A tyrosine stood out on a loop of the target, a DUF3168 domain-containing protein from Pseudomonadota, at a site it shared with several acidic residues, glycines and arginines. The binder was a 92-residue minibinder that faced this site with helices 3 and 4. All structures and binding effects described here were computed, and none was measured.

Target sequence: MARLLTAYLKRSDMPSRAALQQAIDRLPFALTLDDGYVPLQTSGYLPCTLDGEDAGFDLRFTDVGANARDLAMTFRWGGDPREEAAALAVCAALAKTFGAIVERDGDQLSSGHMLEQAKGALV

Starting binder: SRREKLERIAERMGRFAEYYRRKGNRAALEALERNRAELRELKDRGAPFAELVRLMRSFRKFIHYATKPFGYDPQLNEALWDLQSRFFRLLQ

Co-folded model of the target and the binder:
């Protein structure tokens, strides 16, 4: 499995930090995004905790043109399974609540599938 | 060997120390040198991977905050992720 996830969204559906955190809070993980996260502007390492432990990942925003979902969020991690789980959980929230289409290795993942992968990474 | 791989990680951290010294980022330099010394101490006493993992997680977070006032540097970002990736390959 690649250490990369891509979430495609409509720019108009991009949540605020607070809205995204609220959606994450409804998931079965205690995941907190850094207070300094700025939608559409954050680049590079994004601090994040998962179940009280650091799990920050790399985040980048890209304009992908005239597609219906014209914004891509690219998530990368450095091999730490906690970072993998955090990225999957955030992507699951984006898919479940904000209409994101999430891909990994060319395959579209459902929010439920992403949550199962996140749970498996933590075992 | 695990000790040799950890020493190579510590040496790479030293190259970042030189970079931050040249940039005048004392907070990042101090955080890096502290974490490098801790890594070597853990390496020398044969500490469990769990301690090493916790050190690397806190290091990445501290460097992020120490470098934030200097703006995003994509080349440095890639180098830090490469360092972390090399470290986590030791767990396999």
């Amino acid at each position: 499995m690649a250490r990369l996830l891509t979430a495609y969204l409509k720019r108009s559906d991009m949540p605020s930090r607070a809205a995204l955190q609220q959606a994450i809070d409804r998931l079965p993980f205690a995941l907190t995004l850094d207070d300094g996260y700025v939608p559409l502007q954050t680049s590079g390492y994004l601090p994040c905790t998962l179940d009280g432990e650091d799990a920050g990942f790399d985040l980048r925003f890209t304009d992908v043109g005239a597609n219906a979902r014209d914004l891509a969020m690219t998530f990368r991690w450095g091999g730490d399974p906690r970072e993998e789980a955090a990225a999957l959980a955030v992507c699951a929230a984006l898919a479940k609540t904000f209409g994101a289409i999430v891909e990994r290795d060319g395959d579209q993942l459902s929010s439920g599938h992403m949550l199962e992968q996140a749970k498996g990474a933590l075992v | 060997s695990r000790r040799e791989k950890l020493e190579r990680i510590a040496e790479r951290m030293g190259r970042f120390a030189e970079y931050y010294r040249r940039k005048g980022n004392r907070a990042a330099l101090e955080a890096l040198e502290r974490n490098r010394a801790e890594l070597r101490e853990l390496k020398d006493r044969g500490a469990p991977f769990a301690e090493l993992v916790r050190l690397m997680r806190s290091f990445r977070k501290f460097i992020h905050y120490a470098t934030k006032p200097f703006g995003y540097d994509p080349q440095l970002n890639e180098a830090l992720w490469d360092l972390q990736s090399r470290f986590f390959r030791l767990l396999q």

That tyrosine, target Y45, lay against binder R60, H64 and W81 at the outset. Each variant was made from the working design, the best sequence up to that point, and compared with it.

## Variant 1

V53→A/W81→F was expected to be a much stronger binder. On helix 4, the tryptophan had touched target Y45, F57, D58, W77, G78 and E83, with a hydrogen bond to D58. The smaller phenylalanine sat against target D58, R76, W77 and G78, perhaps an easier fit. Position 53 on helix 3 made no lasting contact either way, though this variant could not separate the swaps. Both entered the working design.

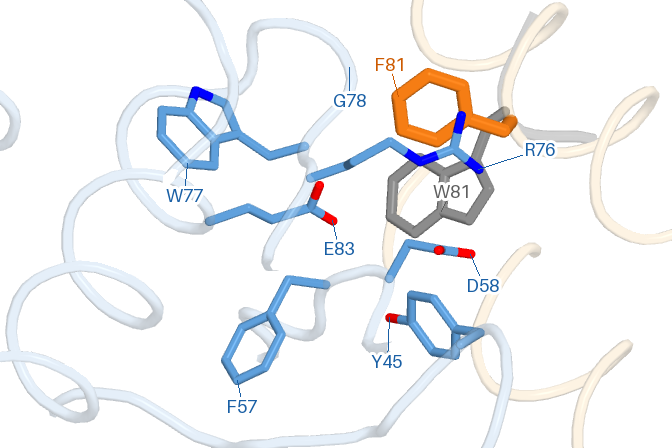
W81→F, with the old side chain in gray, the new one in orange, and target residues including Y45, D58, R76 and W77 in blue. Only one of the repeated predictions is pictured each time, with dashes for its possible hydrogen bonds; only those that persist from model to model count as bonds in the text.

## Variant 2

With Y65→N/F81→E, a much weaker binder was expected, and no reliable bound arrangement emerged. Y65 on helix 3 had rested on target D34 and P47, while F81 had lain against target D58. Removing the rings and putting an acid near that aspartate could each have contributed.

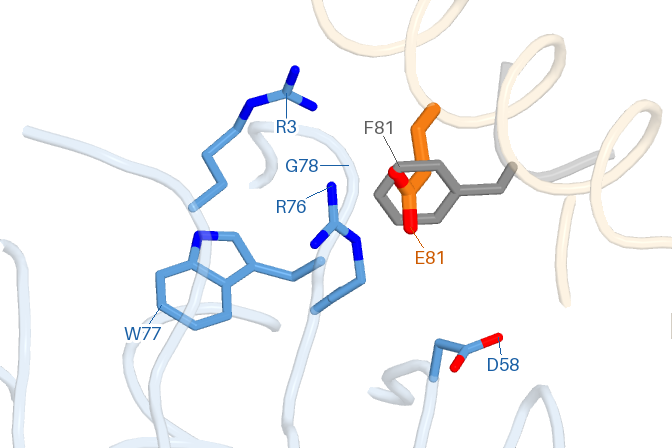
F81→E with target R3, D58, R76, W77 and G78.

## Variant 3

F88→K was expected to bind more weakly. The helix 4 phenylalanine had covered target G79 and D80. Lysine kept those contacts, reached G78 and formed a salt bridge with D80, but a flat ring apparently suited this glycine-rich loop better than a flexible, charged chain.

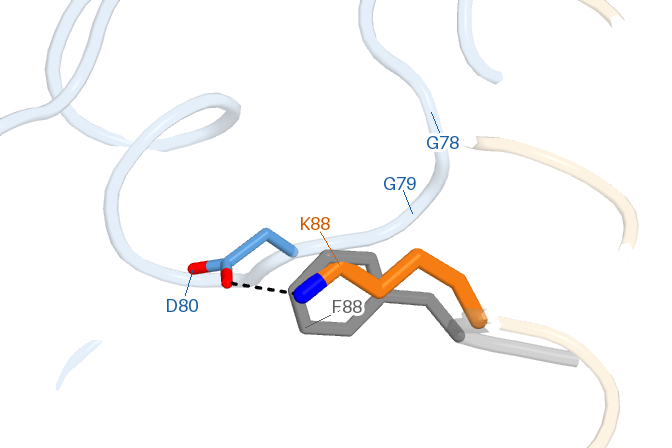
F88→K beside target G78, G79 and D80.

## Variant 4

The helix 3 pair R57→W/R60→Y gave what was expected to be a far weaker binder. Binder R57 had paired with target D80, and binder R60 had leaned on target Y45. The variant could not be placed with confidence, possibly because of added bulk or the loss of positive charge opposite an acidic surface.

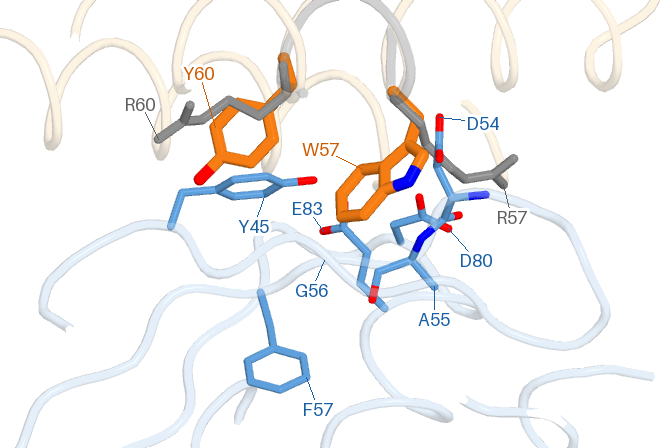
R57→W/R60→Y laid onto the earlier design's pose, near target Y45, D54, D80 and E83.

## Variant 5

A stronger binder was expected from R89→N. Near the end of helix 4, the arginine had sat close to target R3, and asparagine replaced that likely repulsion with a hydrogen bond. Elsewhere, binder R60 gained a salt bridge to target D58, while binder F81 lost contact with D58. The swap joined the working design.

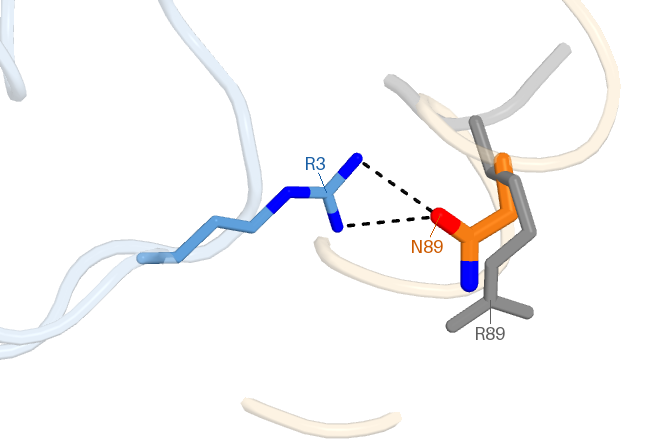
R89→N next to target R3.

## Variant 6

F81→W, a return to the starting residue, was expected to be a much weaker binder. Phenylalanine had lain along target R76, W77 and G78. Tryptophan instead met target D58, R60, T74 and R76, and the whole binder shifted. The larger ring seemed hard to accommodate, which suggested that position 81 had driven the gain in variant 1.

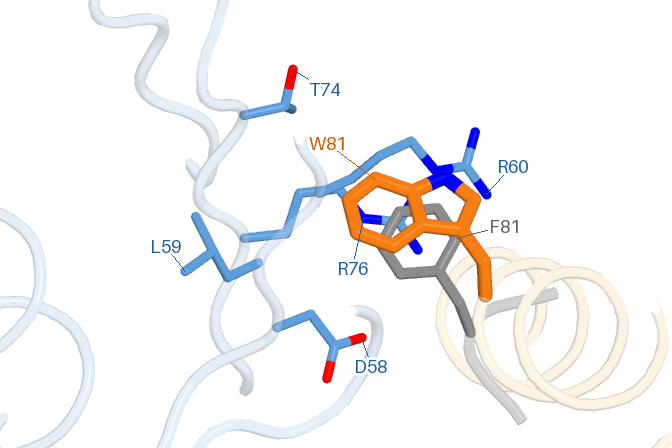
F81→W with the old binder laid onto the new pose, near target D58, R60, T74 and R76.

## Variant 7

R57→H lowered the expected binding strength. Arginine had formed salt bridges with target E53 and D80 and a hydrogen bond to the D54 backbone. Histidine still touched D54 and hydrogen-bonded to D80, but was probably too short and too weakly charged to link the acidic loops.

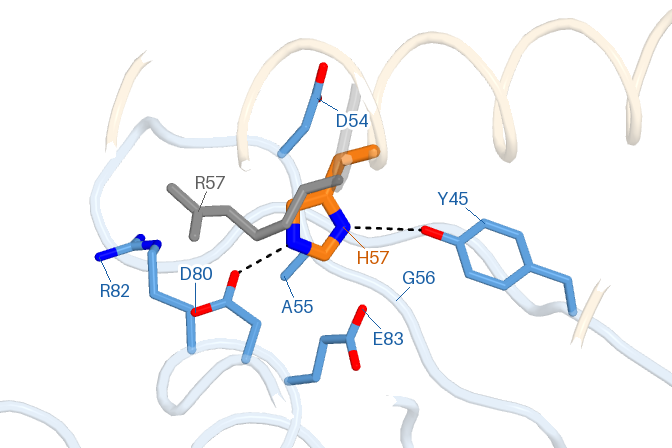
R57→H among target D54, A55, D80, R82 and E83.

## Variant 8

N89→M was expected to bind about as well as the working design, which kept N89. Methionine gave up the hydrogen bond to target R3 and only grazed that residue. The benefit in variant 5 therefore seemed to come mainly from removing a positive charge.

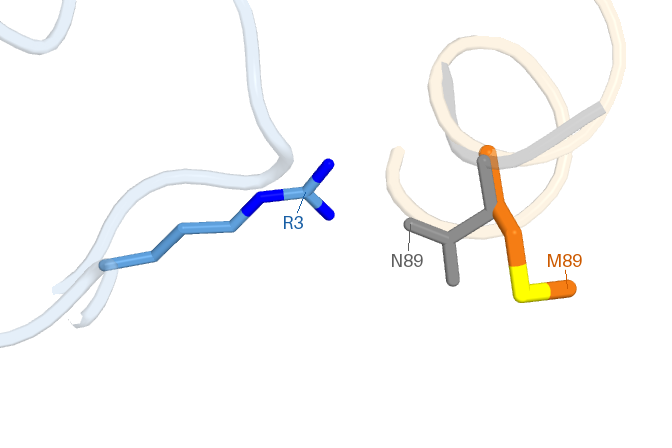
N89→M beside target R3.

## Variant 9

R15→G/S58→R left expected binding essentially unchanged. Position 15 on helix 1 had no persistent contact with the target, and position 58 on helix 3 merely brushed target D54 as either serine or arginine. Neither swap was kept.

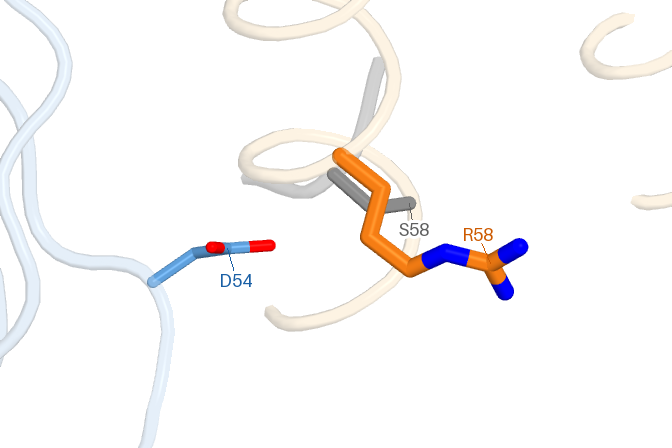
S58→R near target D54.

## Variant 10

Y65→R was expected to be a weaker binder. Tyrosine had hydrogen-bonded to target D34 and rested against P47, whereas arginine found no stable partner, despite the nearby acid. A rigid ring tipped with a hydroxyl appeared to serve the proline and aspartate together.

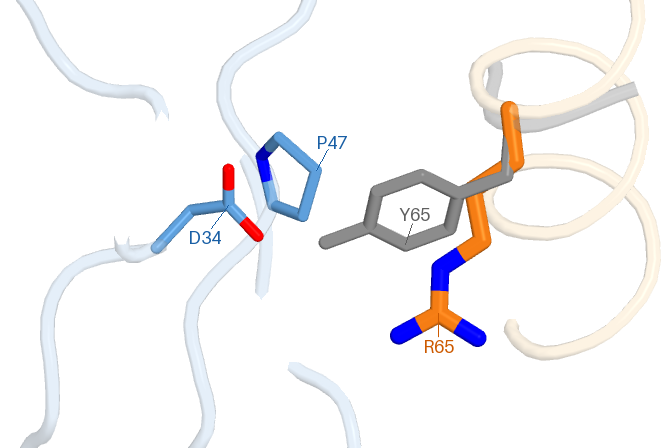
Y65→R with target D34 and P47.

## Variant 11

The charge reversal R57→E was expected to yield a far weaker binder. No dependable complex was obtained. In the earlier arrangement, glutamate would have faced target E53 and D80, presumably turning the arginine's salt bridges into repulsion.

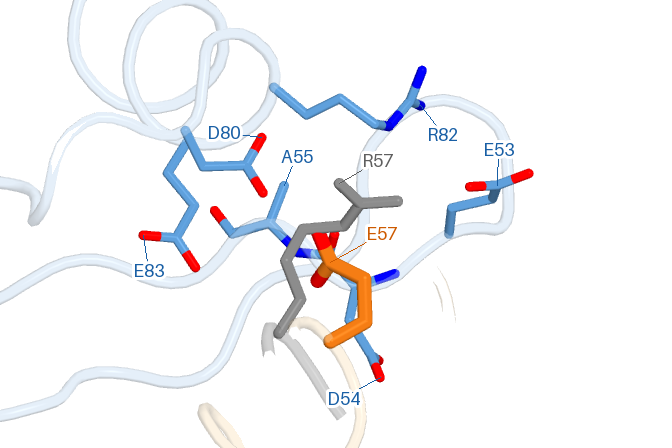
R57→E laid onto the earlier design's pose, near target E53, D54, D80 and R82.

## Variant 12

For K61→H on helix 3, the expectation was a weaker binder. Histidine touched target Y45, P47 and D54 and hydrogen-bonded to Y45 and the C48 backbone. These additions apparently did not repay the loss of lysine's salt bridge to D54.

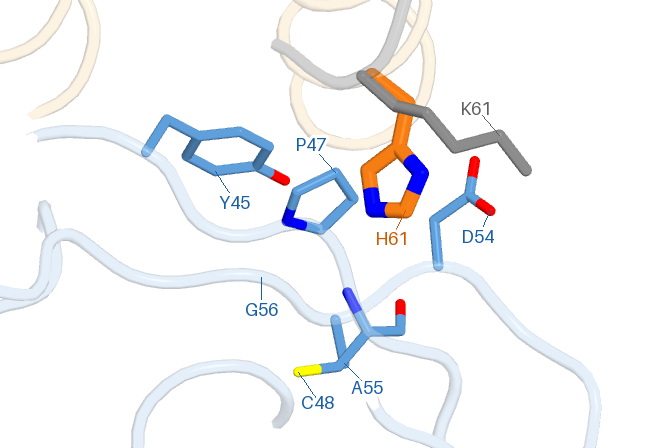
K61→H among target Y45, P47, C48 and D54.

## Variant 13

R60→E was expected to be a much weaker binder. The binder's arginine had lain against target Y45 and paired with D58. With glutamate, the binding position became uncertain, plausibly because that aspartate repelled the new acid.

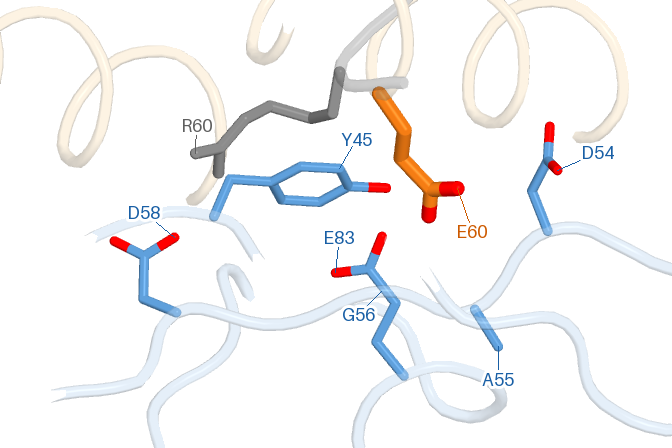
R60→E laid onto the earlier design's pose, near target Y45, D58 and E83.

## Variant 14

Weaker binding was expected of A27→R/H64→W. Position 27 on helix 2 had no steady target partner before or after. On helix 3, tryptophan covered target Y45 and P47 as histidine had, but binder N77 lost its hold on target G44 and the Y45 backbone. The larger ring may have disturbed the fit, although its effect was not isolated.

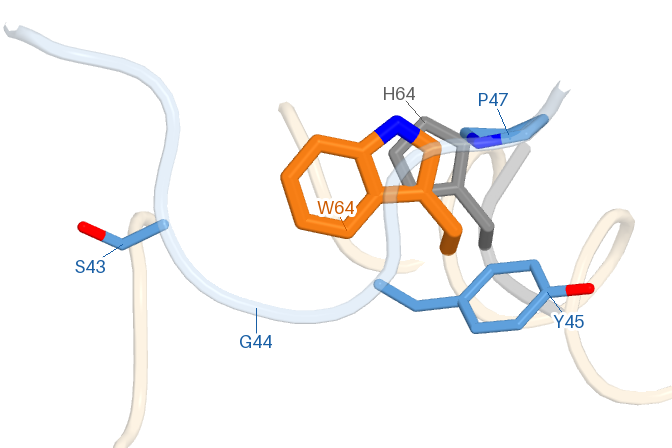
H64→W with target S43, G44, Y45 and P47.

## Variant 15

R57→N/H64→F was expected to be a weaker binder. Asparagine hydrogen-bonded to target D80 and the D54 backbone but could not reproduce arginine's salt bridges, while phenylalanine retained histidine's contacts with target Y45 and P47. The lost charge was the likelier cause, given variant 7, but either swap could have contributed.

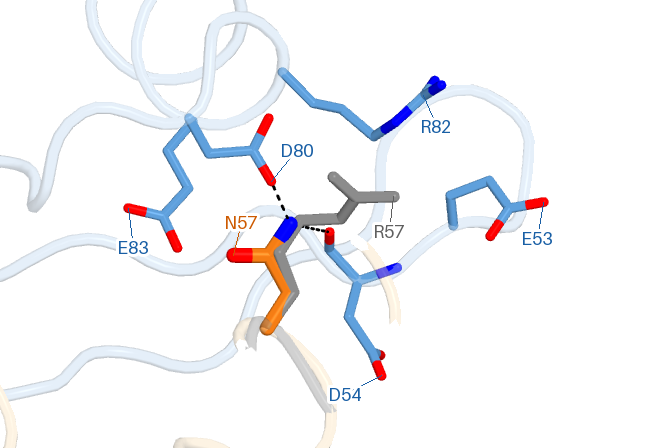
R57→N among target E53, D54, D80, R82 and E83.

## Variant 16

R60→S made little difference to expected binding and was not carried forward. Serine still touched target Y45, without the salt bridge to D58, and binder L80 came into contact with that tyrosine too. The salt bridge thus seemed dispensable, implying that glutamate had done harm through its own negative charge.

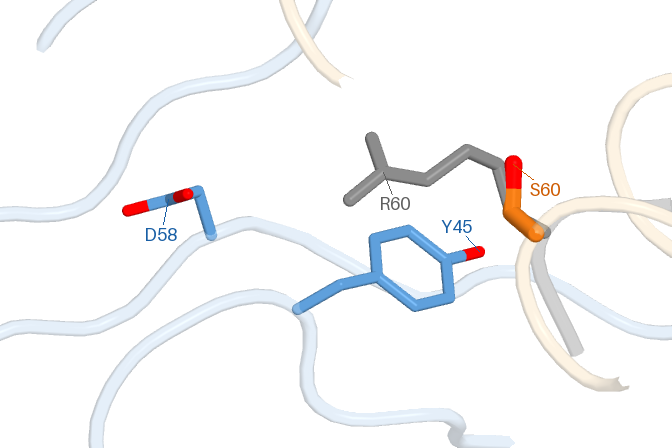
R60→S beside target Y45 and D58.

## Variant 17

With F81→I, the design was expected to be a weaker binder. Isoleucine touched target D58 but let go of R76, W77 and G78. A branched side chain probably could not lie along that stretch as the phenyl ring had.

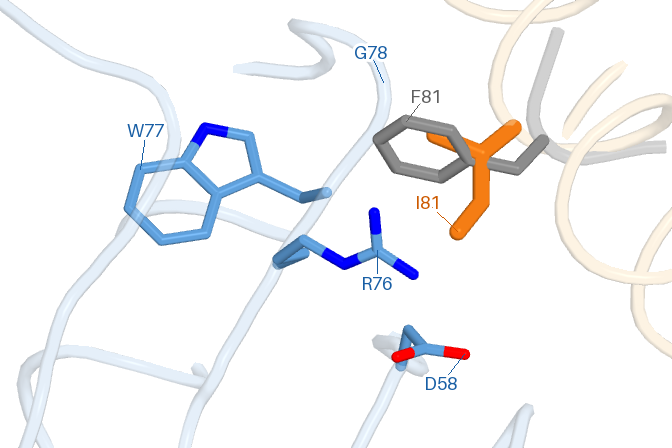
F81→I with target D58, R76, W77 and G78.

## Variant 18

K61→R/N77→D was expected to bind less strongly. Arginine preserved the salt bridge to target D54. On helix 4, aspartate kept asparagine's contacts with target G44 and the Y45 backbone, but exchanged a hydrogen bond to D58 for a close approach of negative charges. That repulsion was the more plausible cause, though neither swap was tried alone.

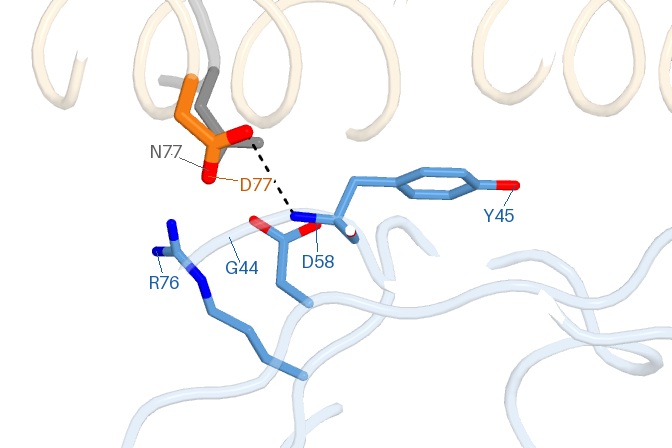
N77→D near target G44, Y45, D58 and R76.

## Variant 19

A far weaker binder was expected from R60→Y/F81→P, and no trustworthy placement was found. The swaps removed the arginine facing target Y45 and D58 and the ring lying on target R76, W77 and G78. Proline may also have distorted helix 4, but each swap's share remained unknown.

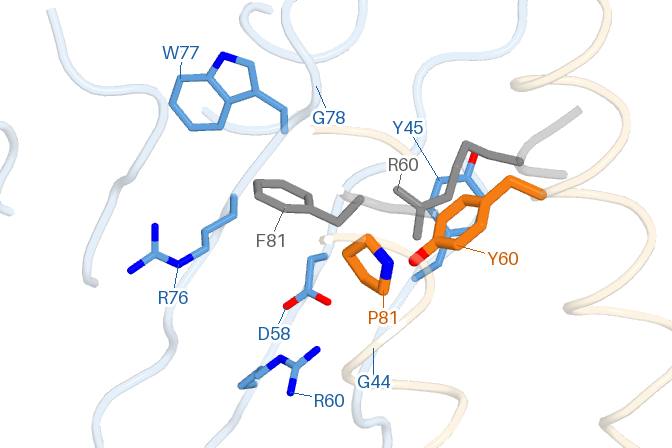
R60→Y/F81→P with target residues including Y45, D58, R76 and W77.

## The resulting design

The best design overall was variant 5, carrying V53→A/W81→F/R89→N. It was expected to be a much stronger binder than the start, and its interface was predicted with confidence.

Final binder: SRREKLERIAERMGRFAEYYRRKGNRAALEALERNRAELRELKDRGAPFAELARLMRSFRKFIHYATKPFGYDPQLNEALFDLQSRFFNLLQ

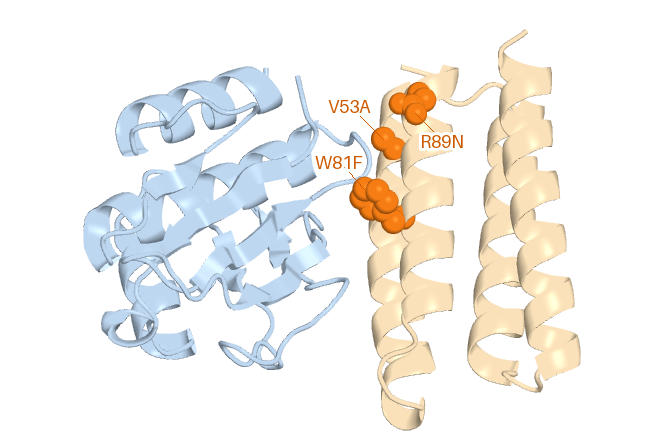
The whole final complex, with the target in pale blue, the binder in pale orange and the side chains that differ from the start as orange spheres.

## What the target wanted

On helix 3, the predictions favored positive charge aimed at the target's acidic loops: arginine at 57 for target E53 and D80, and lysine at 61 for D54. They favored tyrosine at 65 against target D34 and P47, and no variant improved on histidine at 64 over Y45 and P47. Binder position 60 accepted arginine or serine.

On helix 4, they favored phenylalanine at 81 and 88, lying along the target from R76 to D80, and a neutral residue at 89 opposite target R3. Asparagine at 77 appeared well matched to target D58 and the Y45 backbone.

The predictions argued against acids at binder positions 57 and 60, and less directly at 77 and 81. They also disfavored tryptophan or isoleucine at 81, arginine at 89, and giving up the rings at 65 and 88 for positive charges, even with a target acid close by.